# Mutating an antibody against a Porphyromonas T9SS protein

The target was a T9SS type A sorting domain-containing protein from Porphyromonas.

Target sequence: MSSIIATGEEPSEEERDEPKEFNEILGDTQIRLYPNSVESVLTISIGSLEDKGKYAIFNMHGSLVLQGSLNHGDTKVDMSRLPAGNYAMRLFIGKEQSTWKIIKK

Starting antibody Fv, with heavy (HC) and light (LC) chains each numbered sequentially: VH: EVQLVESGGGLVQPGGSLRLSCAASGFTLSNYYIHWVRQAPGKGLEWVASIDPEDGSTSYADSVKGRFTISADTSKNTAYLQMNSLRAEDTAVYYCARGEYDEQIDVYYNRDLAYWGQGTLVTVSS VL: DIQMTQSPSSLSASVGDRVTITCRASQSINYDLAWYQQKPGKAPKLLIYSAILRQSGVPSRFSGSRSGTDFTLTISSLQPEDFATYYCQQTRRILLTFGQGTKVEIK

Computed backbone of the complex, before any changes:
Amino acid sequence: MSSIIATGEEPSEEERDEPKEFNEILGDTQIRLYPNSVESVLTISIGSLEDKGKYAIFNMHGSLVLQGSLNHGDTKVDMSRLPAGNYAMRLFIGKEQSTWKIIKK
Amino acid sequence: EVQLVESGGGLVQPGGSLRLSCAASGFTLSNYYIHWVRQAPGKGLEWVASIDPEDGSTSYADSVKGRFTISADTSKNTAYLQMNSLRAEDTAVYYCARGEYDEQIDVYYNRDLAYWGQGTLVTVSS
Amino acid sequence: DIQMTQSPSSLSASVGDRVTITCRASQSINYDLAWYQQKPGKAPKLLIYSAILRQSGVPSRFSGSRSGTDFTLTISSLQPEDFATYYCQQTRRILLTFGQGTKVEIK
Repeated sequence: MSSIIATGEEPSEEERDEPKEFNEILGDTQIRLYPNSVESVLTISIGSLEDKGKYAIFNMHGSLVLQGSLNHGDTKVDMSRLPAGNYAMRLFIGKEQSTWKIIKK
Repeated sequence: EVQLVESGGGLVQPGGSLRLSCAASGFTLSNYYIHWVRQAPGKGLEWVASIDPEDGSTSYADSVKGRFTISADTSKNTAYLQMNSLRAEDTAVYYCARGEYDEQIDVYYNRDLAYWGQGTLVTVSS
Repeated sequence: DIQMTQSPSSLSASVGDRVTITCRASQSINYDLAWYQQKPGKAPKLLIYSAILRQSGVPSRFSGSRSGTDFTLTISSLQPEDFATYYCQQTRRILLTFGQGTKVEIK
């Protein structure tokens, strides 16, 4: 029974379950990453892209395992050949950069 | 071999000025953000200023804004920190630092300070 | 500005101990955090970047992790050369900010 949840704290839709996405604004660029737990393909969705964009994925030992250019709209990253585990993805857009942890199932 | 060597530190009275130099060797300075980070005796690290090599834009900590100026001279492969209106609380070891270049992906990591100089001491005292 | 709050300010440990140092960001910085080691009289040395990735040449006993805005540096088995002061730094914004430092001393 989900009894009383304090009214000042509502669970975000991401915490309730299921494949979630990451959202951020990097500089002036809206970025969505999904799913946050990847069986085969990670999608990097970009609202508008004024500058050149790149992504790079590293394993937990710091070795580069995938890289590519970012596209306006969706960039599909095929992670199907990667072993299950944790990965760090770095995004580079103009002078901005961001890092995310990606779980490969 | 990447090296950064700071110089120009010394003893100065409050209200005085100093110019610090950061001489780079083993890399082209104008390809990298250069940062100044200071450390007061017995205290932690404090970022001071940065310069973007692409367009020359600069950023400053609030504690030094209006008093310090970061610049670079590409012909000398050297960055500078001009410090004016010095105060006792500016007493510190001043380091210059730069990020890393990843050849595999042709990307500069501008905020992960992989290379540091040895530091130069600035003492502001009557 | 993004404030980085580091704890403890100091700790004593013996060779072989597992050591953990924590750092809390005042707002979300995703995984954009670096860890540095500094020995007396020397410049800081980058250990961990992107919160969880080891810099080249850093021993595997060093690792980093994140839980929300809480970040942890772990030394799995402390060695004599690891007695130093450790700093975290957010790398999310150009206006760089550091934690206050954690001094790791020999017990």

The structures and binding effects described here may be plausible, but all were computed rather than measured.

## The heavy chain's third loop and its light-chain partners

Round 1 tried HC R111F, which was predicted to bind far more weakly than the start. This CDR-H3 arginine had formed a salt bridge with target E96, whereas phenylalanine found no lasting partner. LC R92 also lost its hydrogen bond to target S98. A new salt bridge between HC E54 and target K95 apparently could not compensate, and the start remained the working design.

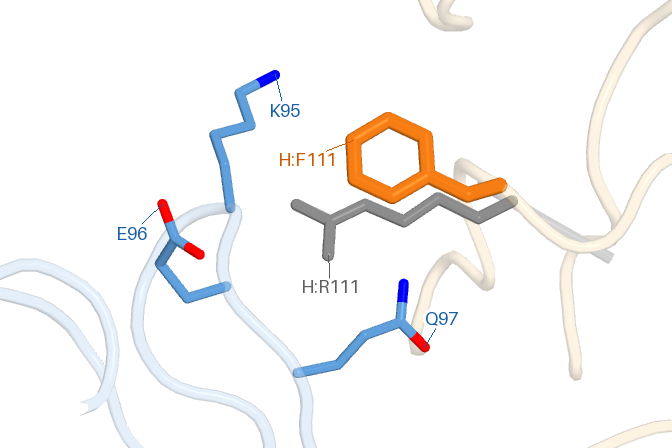
HC R111F near target K95, E96 and Q97, with the old side chain gray, the new one orange and target residues blue. In every panel, a dashed line is a polar contact in that particular model; a bond that most other predictions lack is treated as absent in the text.

Round 2, HC I105S/LC N30R, came out far behind in the prediction and was dropped. Serine kept the backbone hydrogen bond to target K54 and the contact with L64, but no longer reached A56, Q67 or F92. In CDR-L1, arginine lay against target W100, as asparagine had. Uncovering a largely hydrophobic patch was a likely cost, though neither mutation was tested alone.

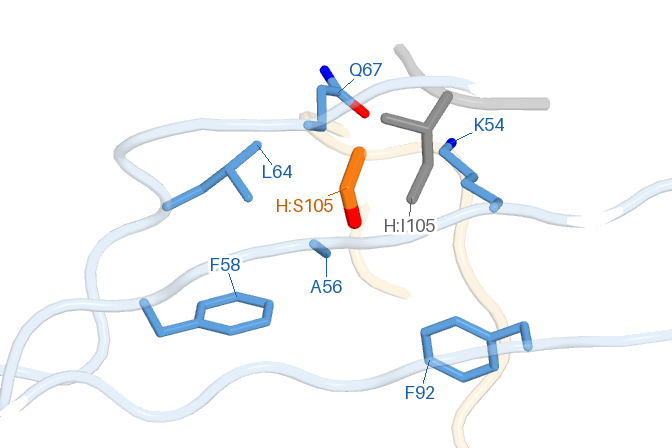
HC I105S among target K54, A56, L64, Q67 and F92.

In round 3, HC Y109I/LC R92K was predicted to strengthen binding and became the working design. The CDR-L3 lysine preserved arginine's salt bridge to target E24 and hydrogen bond to S98. Isoleucine only grazed target R90, where tyrosine had rested on R90 and F92, while LC D32 gained packing against target T99. These contacts did not clearly explain the gain.

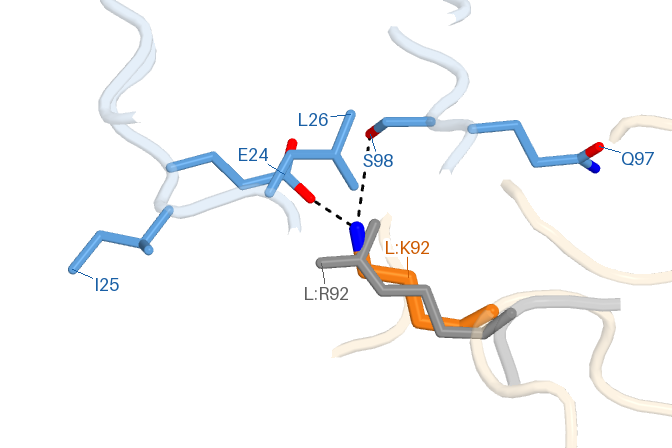
LC R92K near target E24, Q97 and S98.

Round 4, HC R111W/LC I52F, came out ahead in the prediction, and both mutations were kept. Tryptophan gave up arginine's bonds to target K95 and E96 but stayed against Q97, a contact phenylalanine had lacked in round 1. In CDR-L2, LC F52 extended beyond target M60 to A88 and K101, and CDR-L3 gained hydrogen bonds to target Q97. Together, these additions may have outweighed the lost salt bridge.

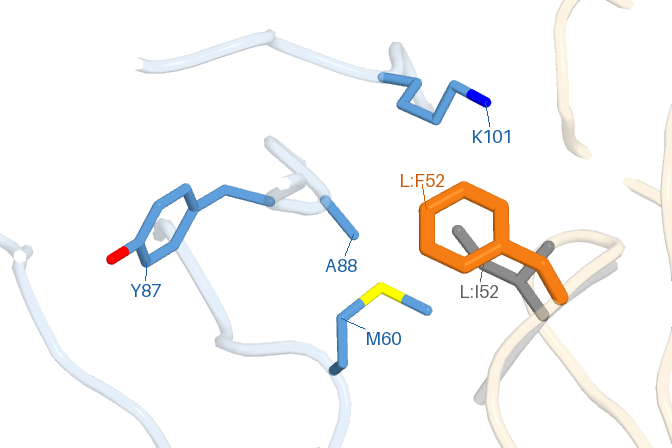
LC I52F beside target M60, A88 and K101.

Round 5 introduced HC I105L/LC N30W, which was expected to be a much weaker binder and was discarded. Leucine retained all of isoleucine's partners. Tryptophan added contact with target F22 but sacrificed asparagine's hydrogen bonds to target E24 and S98. Its bulk may have suited this polar spot poorly, or leucine's different branching may have mattered.

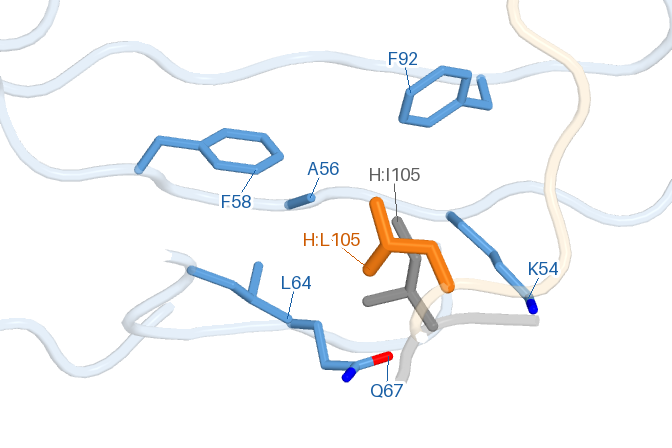
HC I105L among target A56, L64, Q67 and F92.

Round 6, HC D106G/I109L, was predicted to weaken binding and was not kept. HC 106 only brushed target K54 either way. HC I109, which in the working design now lay against target R90 and F92, kept only F92 as leucine. That loss, or extra loop flexibility from glycine, could have been responsible.

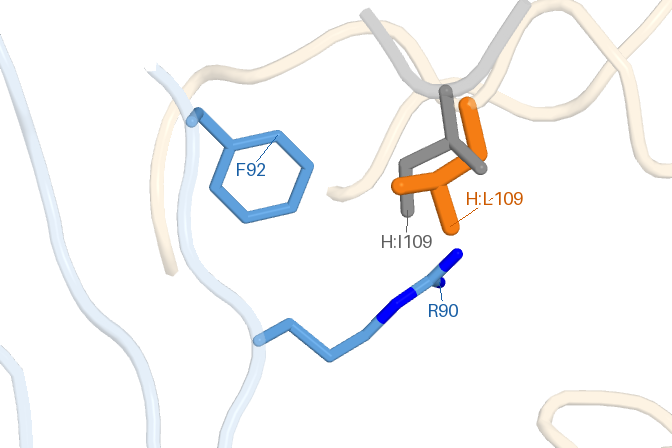
HC I109L beside target R90 and F92.

## The light chain around target M60

Round 7 tested LC R54P, which left predicted binding about the same. Arginine had no persistent target contact and proline merely skimmed target M60, suggesting a peripheral position. The working design kept arginine.

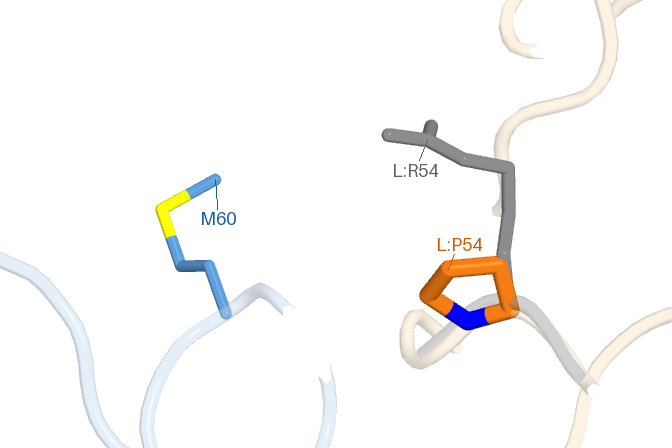
LC R54P near target M60.

Round 8, LC S28G/L53F, came out roughly level in the prediction and was not adopted. LC 28 made no lasting contact in either form. LC F53 added target F58 and G62 to leucine's M60 and A88, but neighboring LC F52 lost target K101, so gain and loss may have canceled.

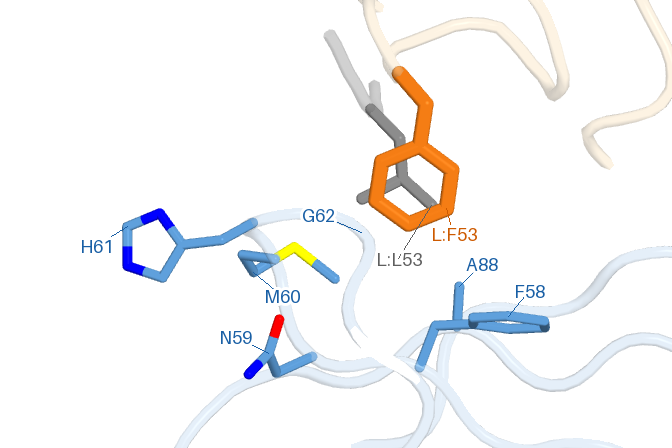
LC L53F among target F58, M60, G62 and A88.

Round 9 restored two starting residues with LC F52I/K92R, and the variant was predicted to bind more weakly. Isoleucine kept target M60 but lost A88 and K101. Arginine held target E24 and S98 but lacked lysine's hydrogen bond to the Q97 backbone. Either loss could have mattered, and LC F52 and K92 stayed.

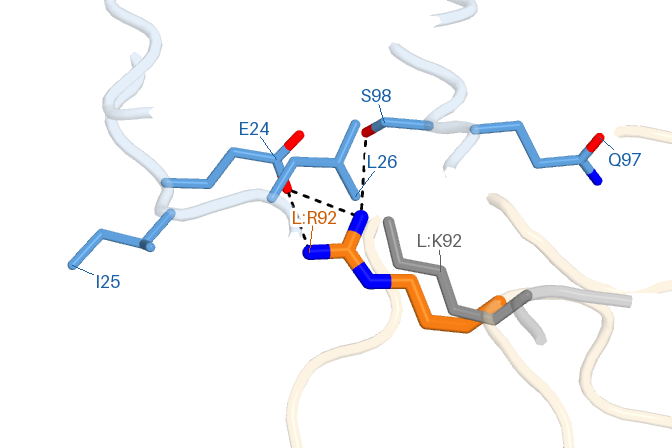
LC K92R near target E24, Q97 and S98.

## Target R90 and the Q97–K101 strand

Round 10, HC I109F/LC Y31R, fell far behind in the prediction and was set aside. HC I109 had touched target R90 and F92, while LC Y31 had lain along target T99, W100 and K101, bonding backbone to backbone with T99. The variant could not be placed reliably on the target, so its contacts offered no explanation.

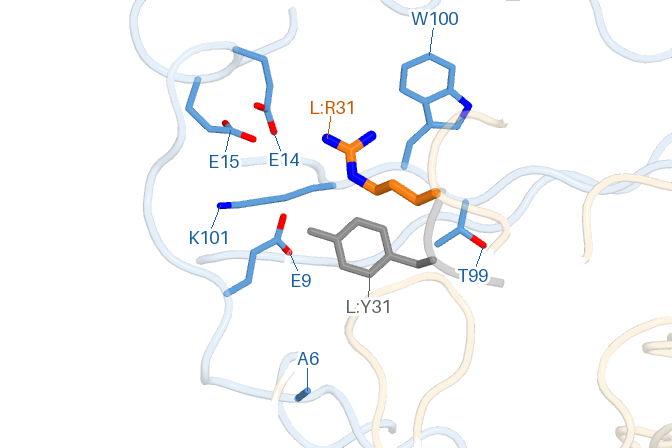
LC Y31R with target residues including T99, W100 and K101.

In round 11, LC Y31Q/T91L was expected to be a weaker binder and was rejected. Glutamine kept tyrosine's partners, although it offered no aromatic face. In CDR-L3, both LC 91 and LC K92 lost their hydrogen bonds to target Q97, which may have loosened the hold on this strand.

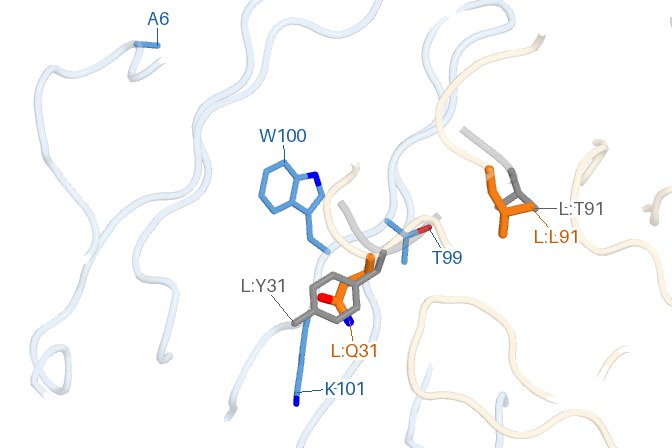
LC Y31Q/T91L with target T99, W100 and K101.

Round 12 made the single mutation HC D112E, which was predicted to bind more tightly and joined the working design. Both aspartate and glutamate formed a salt bridge from CDR-H3 to target R90. Glutamate's extra methylene may have allowed better geometry, since the partner itself did not change.

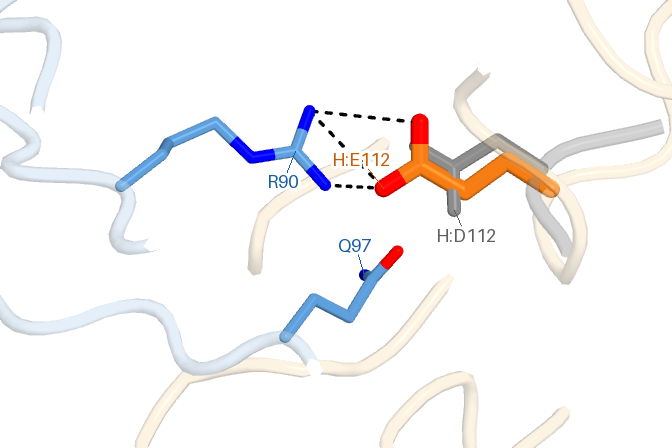
HC D112E beside target R90 and Q97.

Round 13, LC Y31T/Y49F, was predicted to weaken binding greatly and was dropped. Threonine hydrogen-bonded to the target T99 backbone but lost tyrosine's packing across T99, W100 and K101. The framework residue LC F49 settled more closely against target R90. The lost aromatic cover seemed the likelier cause, though the pairing left that unproven.

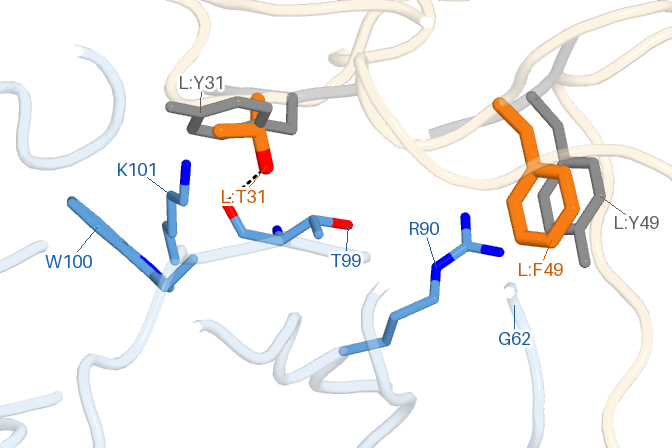
LC Y31T/Y49F with target R90, T99, W100 and K101.

Round 14 brought LC D32H/K92D, which came out far behind in the prediction and was discarded. Aspartate lost lysine's bonds to target E24, Q97 and S98, plausibly because acidic E24 repelled it. Histidine kept a hydrogen bond to the target T99 backbone but lost the one to its side chain. The antibody also shifted, and LC Y31 lost its backbone pairing with the target.

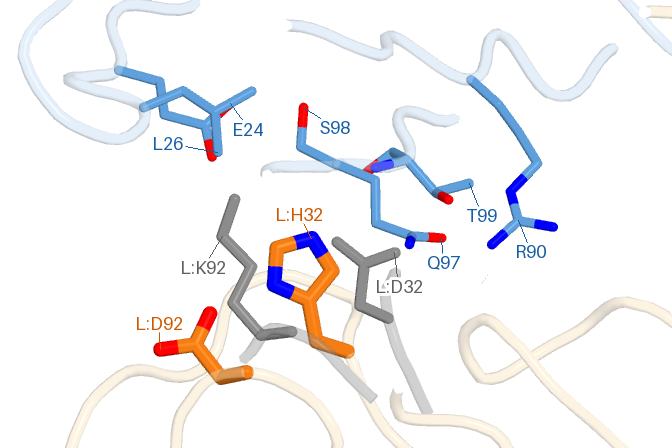
LC D32H/K92D with target E24, Q97, S98 and T99.

In round 15, HC Y33R/LC N30G left predicted binding essentially unchanged, so the working design stood. The CDR-H1 tyrosine had only grazed target K95, and arginine found no steady partner. HC D55 replaced HC E54 in bridging to that lysine. Glycine gave up hydrogen bonds to target E24 and S98, hinting that their loss alone had not explained round 5.

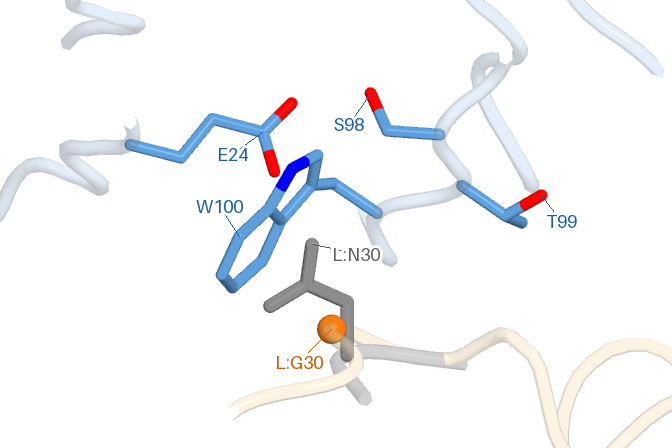
LC N30G near target E24, S98, T99 and W100.

## The whole interface

The best design carried HC Y109I/R111W/D112E and LC I52F/R92K. It had a confidently modeled interface and was expected to be a far stronger binder than the start.

Final sequence: VH: EVQLVESGGGLVQPGGSLRLSCAASGFTLSNYYIHWVRQAPGKGLEWVASIDPEDGSTSYADSVKGRFTISADTSKNTAYLQMNSLRAEDTAVYYCARGEYDEQIDVYINWELAYWGQGTLVTVSS VL: DIQMTQSPSSLSASVGDRVTITCRASQSINYDLAWYQQKPGKAPKLLIYSAFLRQSGVPSRFSGSRSGTDFTLTISSLQPEDFATYYCQQTKRILLTFGQGTKVEIK

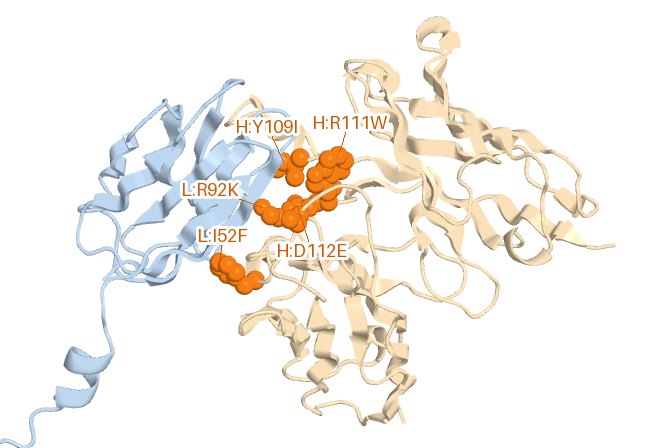
The final complex, with the target pale blue, the binder pale orange and mutated side chains as orange spheres.

The predictions favored hydrophobic packing combined with complementary charges. HC I105, V107 and I109, all beta-branched, covered the patch around target F92. Aromatic residues suited LC 31 along target T99–K101 and LC 52 by target M60, while tryptophan at HC 111 met target Q97. Target E24 paired with a positive residue at LC 92, and target K95 with CDR-H2 acids. Target R90 preferred glutamate to aspartate at HC 112, the only gain traced to a single mutation. LC Y31, D32, T91 and K92 supplied hydrogen bonds along target Q97–T99.

The predictions disfavored phenylalanine at HC 111. With less certainty, because the mutations came in pairs, they also argued against replacing the isoleucines at HC 105 and 109, removing the ring at LC 31, enlarging LC 30, 32 or 91, and placing an acid at LC 92.